The target was an aldolase from Rhodospirillales, possibly a single domain of it.

Target sequence: MTDAFREIEKSHEAKFKLDEERQFKAQSRCNRRLGAWAAERMGLAGSKAGDYAQALVLYNLDHPEPHAVIAKIESDFAAAGVQVGEREIIAHCERFRAEALEELLSVYPDPLDADHMQIGG

Starting binder, a nanobody (VHH) numbered sequentially along its chain: QVQLVESGGGSVQAGGSLRLSCAASGNINSNTALGWFRQAPGKEREGVAALSIGNGRTYYADSVKGRFTVSLDNAKNTVYLQMNSLKPEDTALYYCAAGLGFPLRDNPDVEDYVYWGQGTQVTVSA

Modelled complex:
């Protein structure tokens, strides 16, 4: 009984720490890929596209509220004459985030959630 | 919120040595990986060496193993790259970079590094 509870606590702490780490990394990957996509739509290429993607990553670190990155891209699109609305930008953001999380699960697997808790020990 | 300033680049003859420094300021913690990347003209930026602050784990590209050493001075938040037995193919712009959110894994990827220095040039003549 006591050993099983200790293993559950260790598993929950490890899962929480790993999940937090994955979320940090997933957000950075998402913003970089979203920025690359946005740069392509604005006709940027080469180093200019990379510079835009990098700037978007840094923008999100300074403006962590959920809609800030979307609003920035929408504004940049308007300035560049790109006809892409908020709904489409959000759809790409959601796809890139989901892809990044899936990739991170393959490197940092998280076998535990509430429905699949394992009692060891 | 992390700023990185590289120094120590220069020109040397093949077989020589250089020591690069990267002063890091801002929010550095145990989940920070500090690394060195390089980019030769017309080539993609590639990882050279990296160090995880939290566990001290290091990574070296195969092309530099045994010749380069990465180290950290915690008191100064400064990462160093000691480059020995330099070859002409080591000529590149060397960047210091910081990755946040988790400890270094074996294969540093440019995509995971969020803060970048401006770079310092290393030129190795034959």
């Amino acid at each position: 009984m006591t050993d099983a509870f200790r293993e559950i606590e260790k598993s929950h702490e490890a899962k929480f720490k790993l999940d937090e780490e994955r979320q940090f990394k997933a957000q950075s990957r998402c913003n970089r890929r979203l920025g690359a996509w946005a740069a392509e739509r604005m006709g940027l290429a080469g180093s200019k596209a990379g510079d835009y993607a990098q700037a978007l990553v840094l923008y999100n670190l300074d403006h962590p509220e959920p809609h800030a990155v979307i609003a920035k891209i929408e504004s940049d699109f308007a300035a560049a004459g790109v006809q892409v609305g908020e709904r489409e930008i959000i759809a790409h953001c959601e796809r890139f985030r989901a892809e990044a999380l899936e990739e991170l699960l393959s490197v940092y697997p998280d076998p535990l959630d509430a429905d699949h808790m394992q009692i060891g020990g | 919120q992390v700023q990185l300033v590289e120094s120590g680049g220069g020109s040397v003859q093949a077989g020589g040595s250089l020591r690069l420094s990267c002063a890091a300021s801002g929010n550095i913690n145990s989940n920070t990986a500090l690394g060195w990347f390089r980019q030769a003209p017309g080539k993609e930026r590639e990882g050279v060496a990296a160090l995880s602050i939290g566990n001290g784990r290091t990574y070296y590209a195969d092309s530099v193993k045994g010749r380069f050493t990465v180290s950290l001075d915690n008191a100064k938040n400064t990462v160093y790259l000691q480059m020995n037995s330099l070859k002409p193919e080591d000529t590149a712009l060397y960047y210091c970079a910081a990755g946040l959110g988790f400890p270094l894994r074996d294969n540093p990827d440019v995509e995971d590094y969020v803060y970048w220095g401006q770079g310092t040039q290393v030129t190795v003549s034959a």

Nothing was tested in a laboratory, and all structures and effects on binding are model predictions.

Trial 1 made the replacement D112Q in the binder's CDR3 loop, and predicted binding deteriorated. Asp112 had packed against target Lys25 and formed salt bridges with Lys25 and Arg29. The glutamine variant could not be placed reliably on the target, which suggested that this basic patch needed a negative charge opposite it.

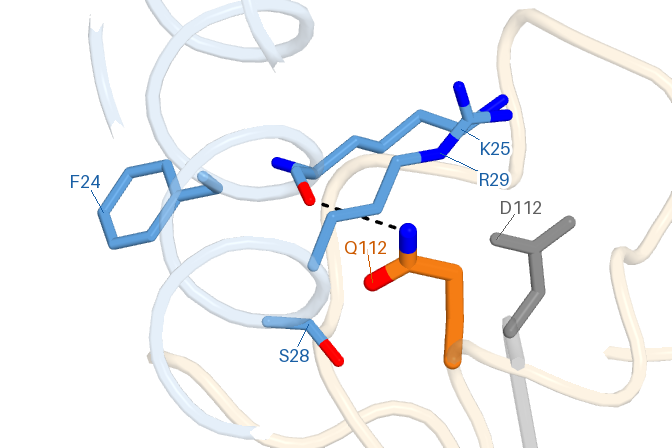
D112Q near target Phe24, Lys25, Ser28 and Arg29, with the old side chain gray, the new one orange and target residues blue. Each close-up shows one of several predicted models, with close polar atoms joined by dashes; the text counts only contacts that most of the models share.

In trial 2, G101R, Y113G and Y115R were made together in CDR3, and predicted binding went down. Gly101 had only grazed target Glu21 and Phe24, the backbone of Tyr113 had hydrogen-bonded to Arg32, and Tyr115 had rested on Leu58 and Leu61. Arginine seemed a poor partner for those leucines, but no dependable structure emerged and no single replacement could be blamed.

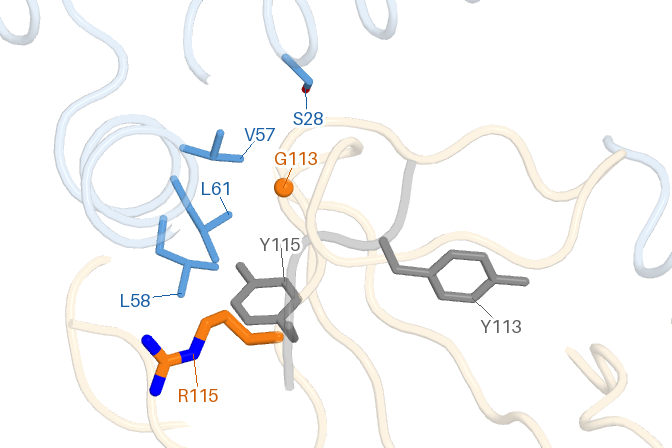
Y115R and Y113G with target Ser28, Val57, Leu58 and Leu61.

With F102V in trial 3, the modelled interaction lost strength against the best design so far, still the starting binder. The Phe102 ring had lain against target Glu21, Lys25 and Tyr108. Valine was probably too short to cover that surface, although the variant's position was too uncertain to show it.

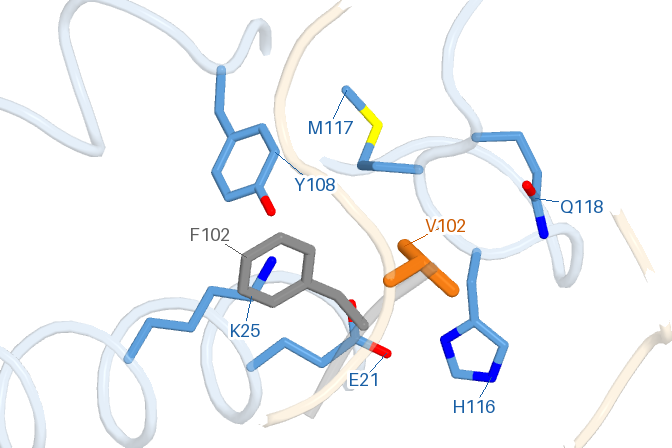
F102V near target Glu21, Lys25 and Tyr108.

The P103L form of the binder, in trial 4, was predicted to grip the target more tightly and was carried forward. Pro103 had made only marginal contact with target Glu21. Leu103 packed on Leu18 and hydrogen-bonded to Glu21 through its backbone, plausibly using the amide hydrogen that proline lacks.

The binder also shifted on the target. Its Phe102 now packed on Lys17 and made a backbone hydrogen bond to Glu21, its Glu111 gained a backbone hydrogen bond to Ser28, and its Arg105 no longer sat near the like charge of Arg29. The benefit may have come from this whole rearrangement.

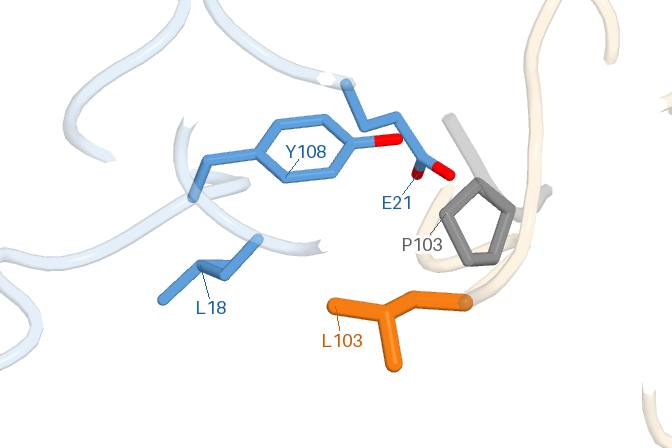
P103L with target Leu18, Glu21 and Tyr108, the old binder laid onto the new pose.

In trial 5, Y113F appeared to leave the modelled binder worse at binding. Position 113 kept its backbone hydrogen bond to target Arg32, but the binder shifted and its Glu111 lost the bond to Ser28. The tyrosine hydroxyl had no evident target partner, so it may have helped to hold the loop in shape.

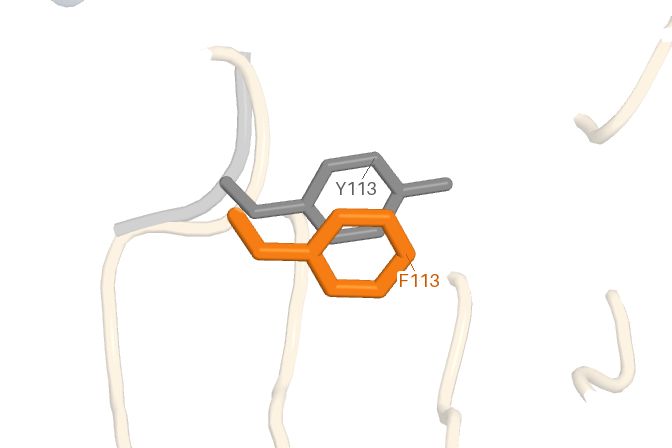
Y113F, with no target residue close enough to be drawn.

Trial 6 introduced F102K, and computed binding declined. The backbone hydrogen bond to target Glu21 survived, but a ring packed on Lys17 gave way to a positive charge beside it, which was likely repulsive. The binder moved, and its Glu111 again lost the bond to Ser28.

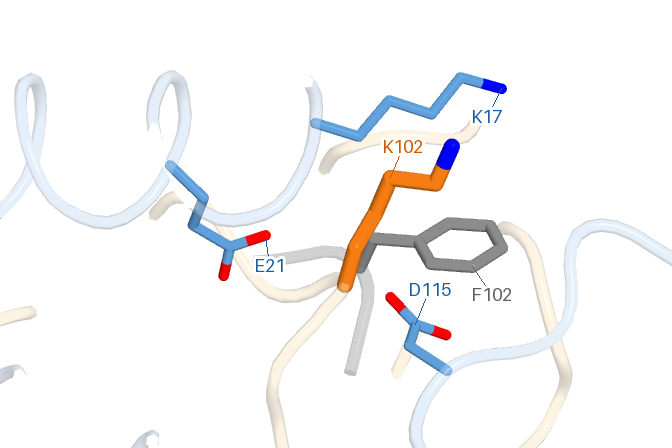
F102K near target Lys17 and Glu21.

When L100F was made in trial 7, predicted binding went up, and the variant became the best design so far. Leu100 had packed on target Glu20 and Phe24, and the phenylalanine also reached Glu21. Binder Leu103 gained packing on Glu21 as well, while binder Val114 lost its contact with Phe24. The broad ring probably covered more of this helix face, including the nonpolar stems of the glutamates.

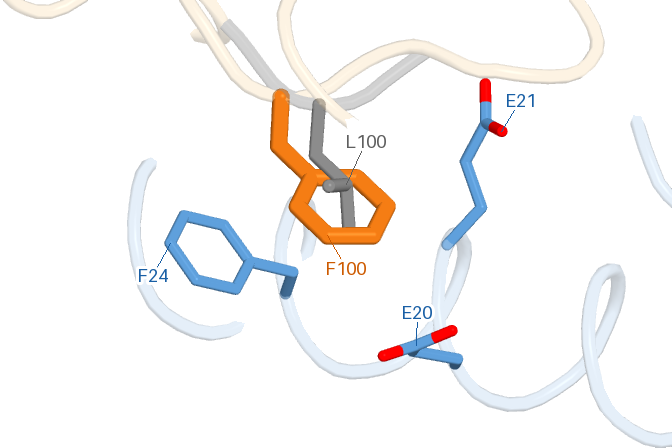
L100F with target Glu20, Glu21 and Phe24.

Trial 8 combined F100L, L104P and Y113F, and the modelled interaction lost much of its strength. No reliable complex was obtained. The variant gave up the ring lying on target Glu20, Glu21 and Phe24 and repeated the unfavorable change at 113. Leu104 had only brushed target Glu21 and Tyr108, but proline there could have distorted the loop. The share of each replacement was unresolved.

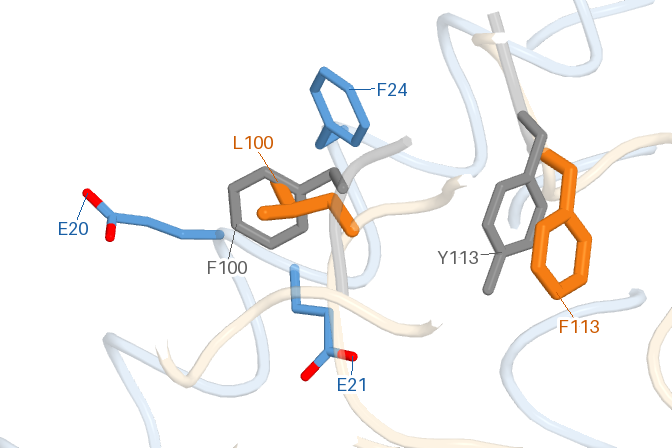
F100L and Y113F with target Glu20, Glu21 and Phe24.

The D112Y variant of trial 9 was expected to hold the target far less tightly. Asp112 had packed on target Lys25 and paired with Arg29, whereas the model could not settle on a placement with tyrosine. As with glutamine, the charge was gone, and the bulky ring may also have fitted poorly.

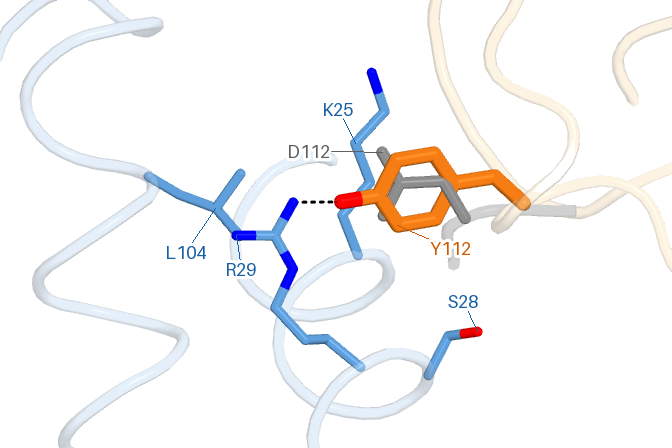
D112Y near target Lys25, Ser28 and Arg29.

In trial 10, Y115D left the binder much worse at binding in the model. Tyr115 had covered target Leu58 and Leu61, and without it the binding geometry became uncertain. A short, charged aspartate would offer these leucines little nonpolar surface and would be costly to bury.

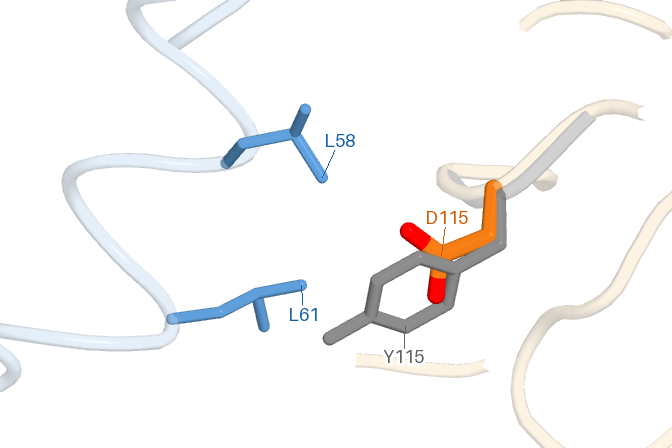
Y115D with target Leu58 and Leu61, the variant laid onto the earlier design's pose.

Trial 11 brought together L104I, D109N and V114Y. Predicted binding improved greatly, and all three were carried forward. Like the leucine before it, Ile104 lay at the fringe of target Glu21 and Tyr108. Asn109 gave up the salt bridge that Asp109 had made with target Arg29 and stayed only loosely in touch. Tyr114 kept the valine's packing on target Val57 and Leu61 and its backbone hydrogen bond to Gln54, and additionally reached Ser28. Fuller packing by the ring was a plausible explanation, but the trial did not isolate it.

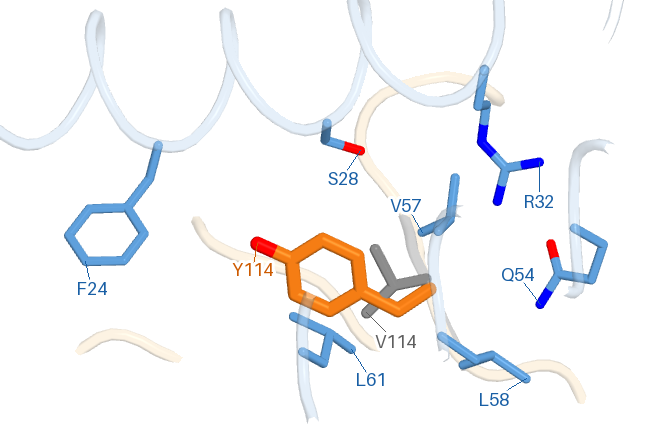
V114Y among target Phe24, Ser28, Arg32, Gln54, Val57, Leu58 and Leu61.

With L103G in trial 12, predicted binding fell sharply. Glycine made backbone hydrogen bonds to target Glu21 and Tyr108 but lost the leucine's packing on Leu18, Glu21 and Tyr108. Elsewhere, binder Asn31 in CDR1 lost its hydrogen bond to Lys17, Phe100 its packing on Glu20, and Arg105 its backbone hydrogen bond to Tyr108. Backbone bonding alone was apparently insufficient, and glycine's flexibility may have loosened the loop.

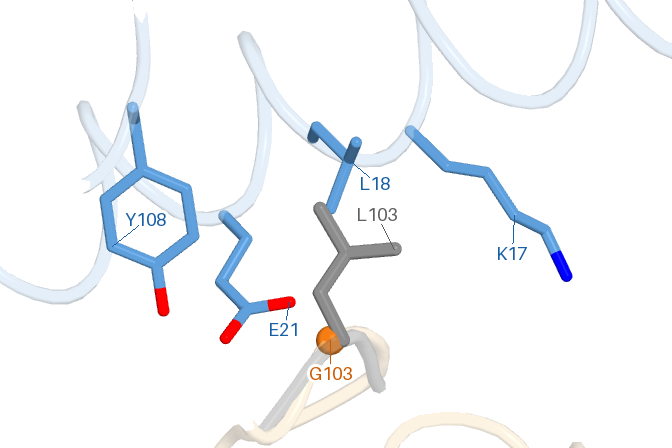
L103G with target Lys17, Leu18, Glu21 and Tyr108.

Trial 13 restored starting residues through F100L, I104L and Y114V, and the computed interaction was weaker than that of the best design so far. Leu100 only skimmed target Phe24, Leu104 made no lasting contact, and Val114 kept Gln54, Val57 and Leu61 but no longer reached Ser28. This was consistent with a preference for rings at 100 and 114, without separating the three effects.

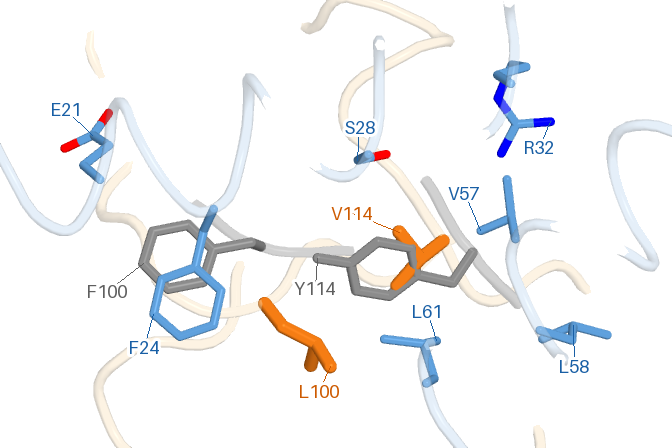
Y114V and F100L with target Glu21, Phe24, Ser28, Val57 and Leu61.

The L103Y form, in trial 14, had a much looser predicted grip. Tyrosine retained the leucine's contacts with target Leu18, Glu21 and Tyr108 and added Lys17, while binder Arg105 lost its backbone hydrogen bond to Tyr108. The ring may have been too large for the site, although the contacts hardly accounted for so large a loss.

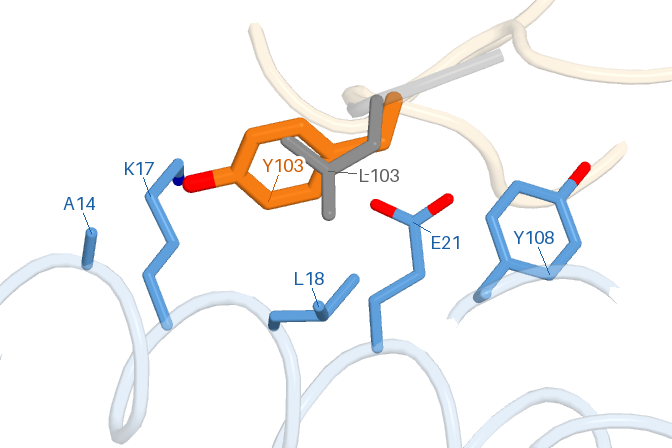
L103Y with target Ala14, Lys17, Leu18, Glu21 and Tyr108.

In trial 15, D112E appeared to make the modelled binder far worse at binding. Glutamate kept the packing on target Lys25 and the salt bridge to Arg29, and added a salt bridge to Lys25. Binder Arg105 also gained a hydrogen bond to the backbone of target Val107. These contacts did not explain the result. Together with the glutamine and tyrosine variants, it suggested that aspartate's short length mattered and that charge alone was not enough.

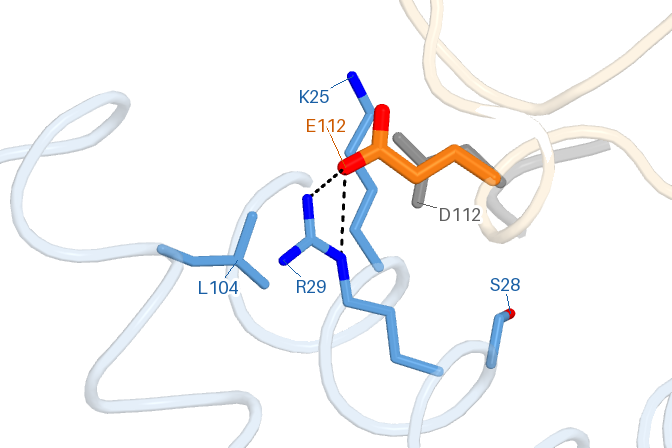
D112E near target Lys25, Ser28 and Arg29.

Trial 16 made L103R, E111L and Y114P, and predicted binding deteriorated severely. Arg103 kept its packing on target Leu18 and Tyr108 and its backbone bond to Glu21, but no longer packed on Glu21. Leu111 preserved the contacts with target Ser28, Arg29 and Arg32 but could not form the glutamate's salt bridge to Arg33. Pro114 kept target Gln54 and Leu61 and exchanged Ser28 and Val57 for Phe24. Binder Arg105 also lost its backbone bond to Tyr108. Any of these changes could have contributed.

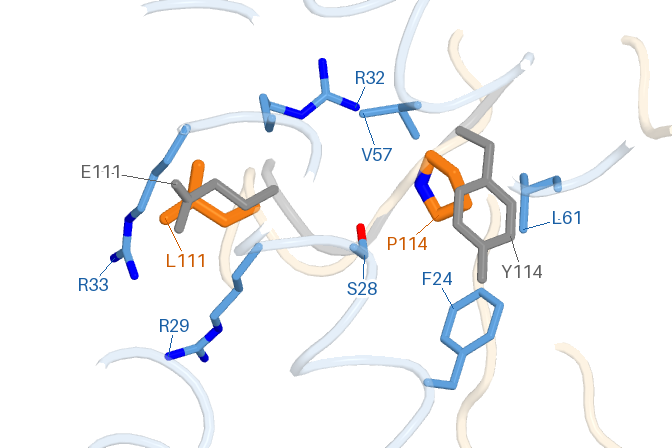
Y114P and E111L with target Phe24, Ser28, Arg29, Arg32, Arg33, Val57 and Leu61.

When Y113V was made in trial 17, expected binding dropped steeply. The backbone hydrogen bond to target Arg32 remained, and binder Asp112 gained a salt bridge to Lys25. Farther away, however, binder Asn31 and Phe102 lost their contacts with Lys17, and Phe100 lost Glu20. As with phenylalanine at this position, the losses were indirect, suggesting that Tyr113 supported the conformation of CDR3.

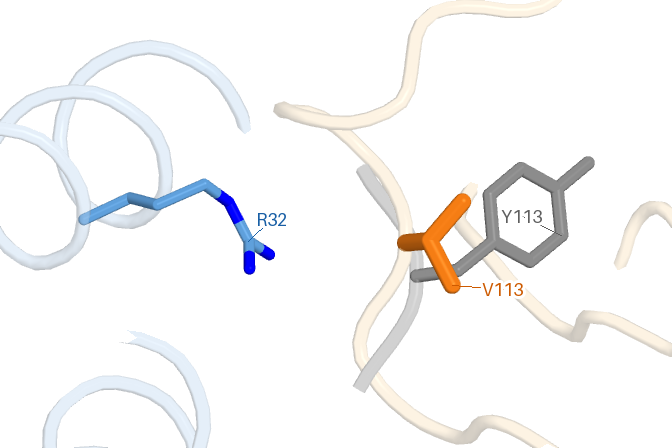
Y113V near target Arg32.

With L103F in trial 18, the modelled interaction lost strength against the best design so far. Phenylalanine kept the leucine's contacts with target Leu18, Glu21 and Tyr108 and added Lys17, so the contacts gave no clear reason for the decline. Since tyrosine had also fared poorly, the site seemed to suit a branched aliphatic side chain better than a ring.

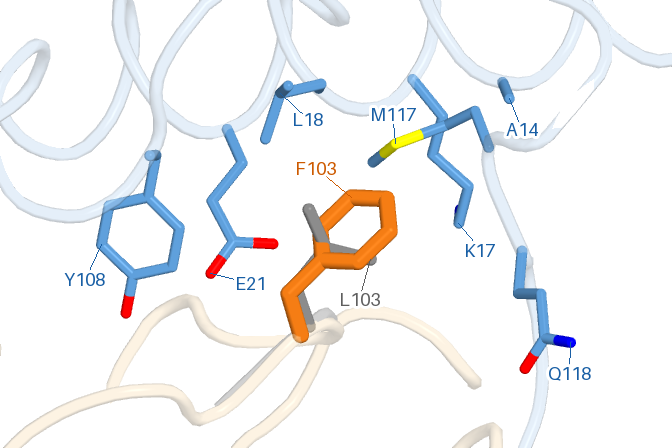
L103F with target Ala14, Lys17, Leu18, Glu21 and Tyr108.

The best design overall came from trial 11 and carried L100F, P103L, L104I, D109N and V114Y, all in CDR3. It was predicted to bind far better than the starting binder, and its interface was modelled with confidence.

Final sequence: QVQLVESGGGSVQAGGSLRLSCAASGNINSNTALGWFRQAPGKEREGVAALSIGNGRTYYADSVKGRFTVSLDNAKNTVYLQMNSLKPEDTALYYCAAGFGFLIRDNPNVEDYYYWGQGTQVTVSA

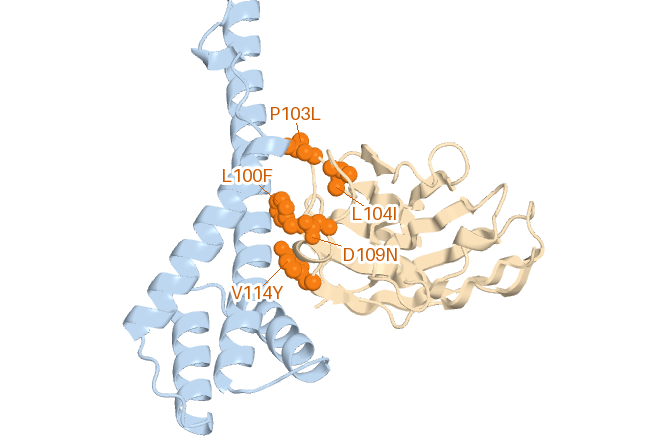
The whole final complex, with the target pale blue, the binder pale orange and side chains that differ from the start as orange spheres.

Against this largely helical site, the predictions favored a CDR3 that laid nonpolar side chains along the surface from target Lys17 to Phe24. This meant phenylalanine at binder position 100 over Glu20, Glu21 and Phe24, phenylalanine at 102 against Lys17, and leucine at 103 on Leu18, Glu21 and Tyr108, with the backbone of 102 and 103 bonding to Glu21. The basic patch was best met by aspartate specifically at 112, facing Lys25 and Arg29, and probably by glutamate at 111, facing Arg33. Tyrosine was favored at 113, apparently to support the loop, and at 115, to cover target Leu58 and Leu61. Tyrosine at 114, over target Ser28, Val57 and Leu61, belonged to the best combination but was never tested alone.

The predictions disfavored valine or lysine at 102, proline, glycine or an aromatic ring at 103, and a charged residue facing the target's leucines at 115. Even the conservative replacements D112E and Y113F were unfavorable, and an added contact or salt bridge did not by itself mean stronger predicted binding.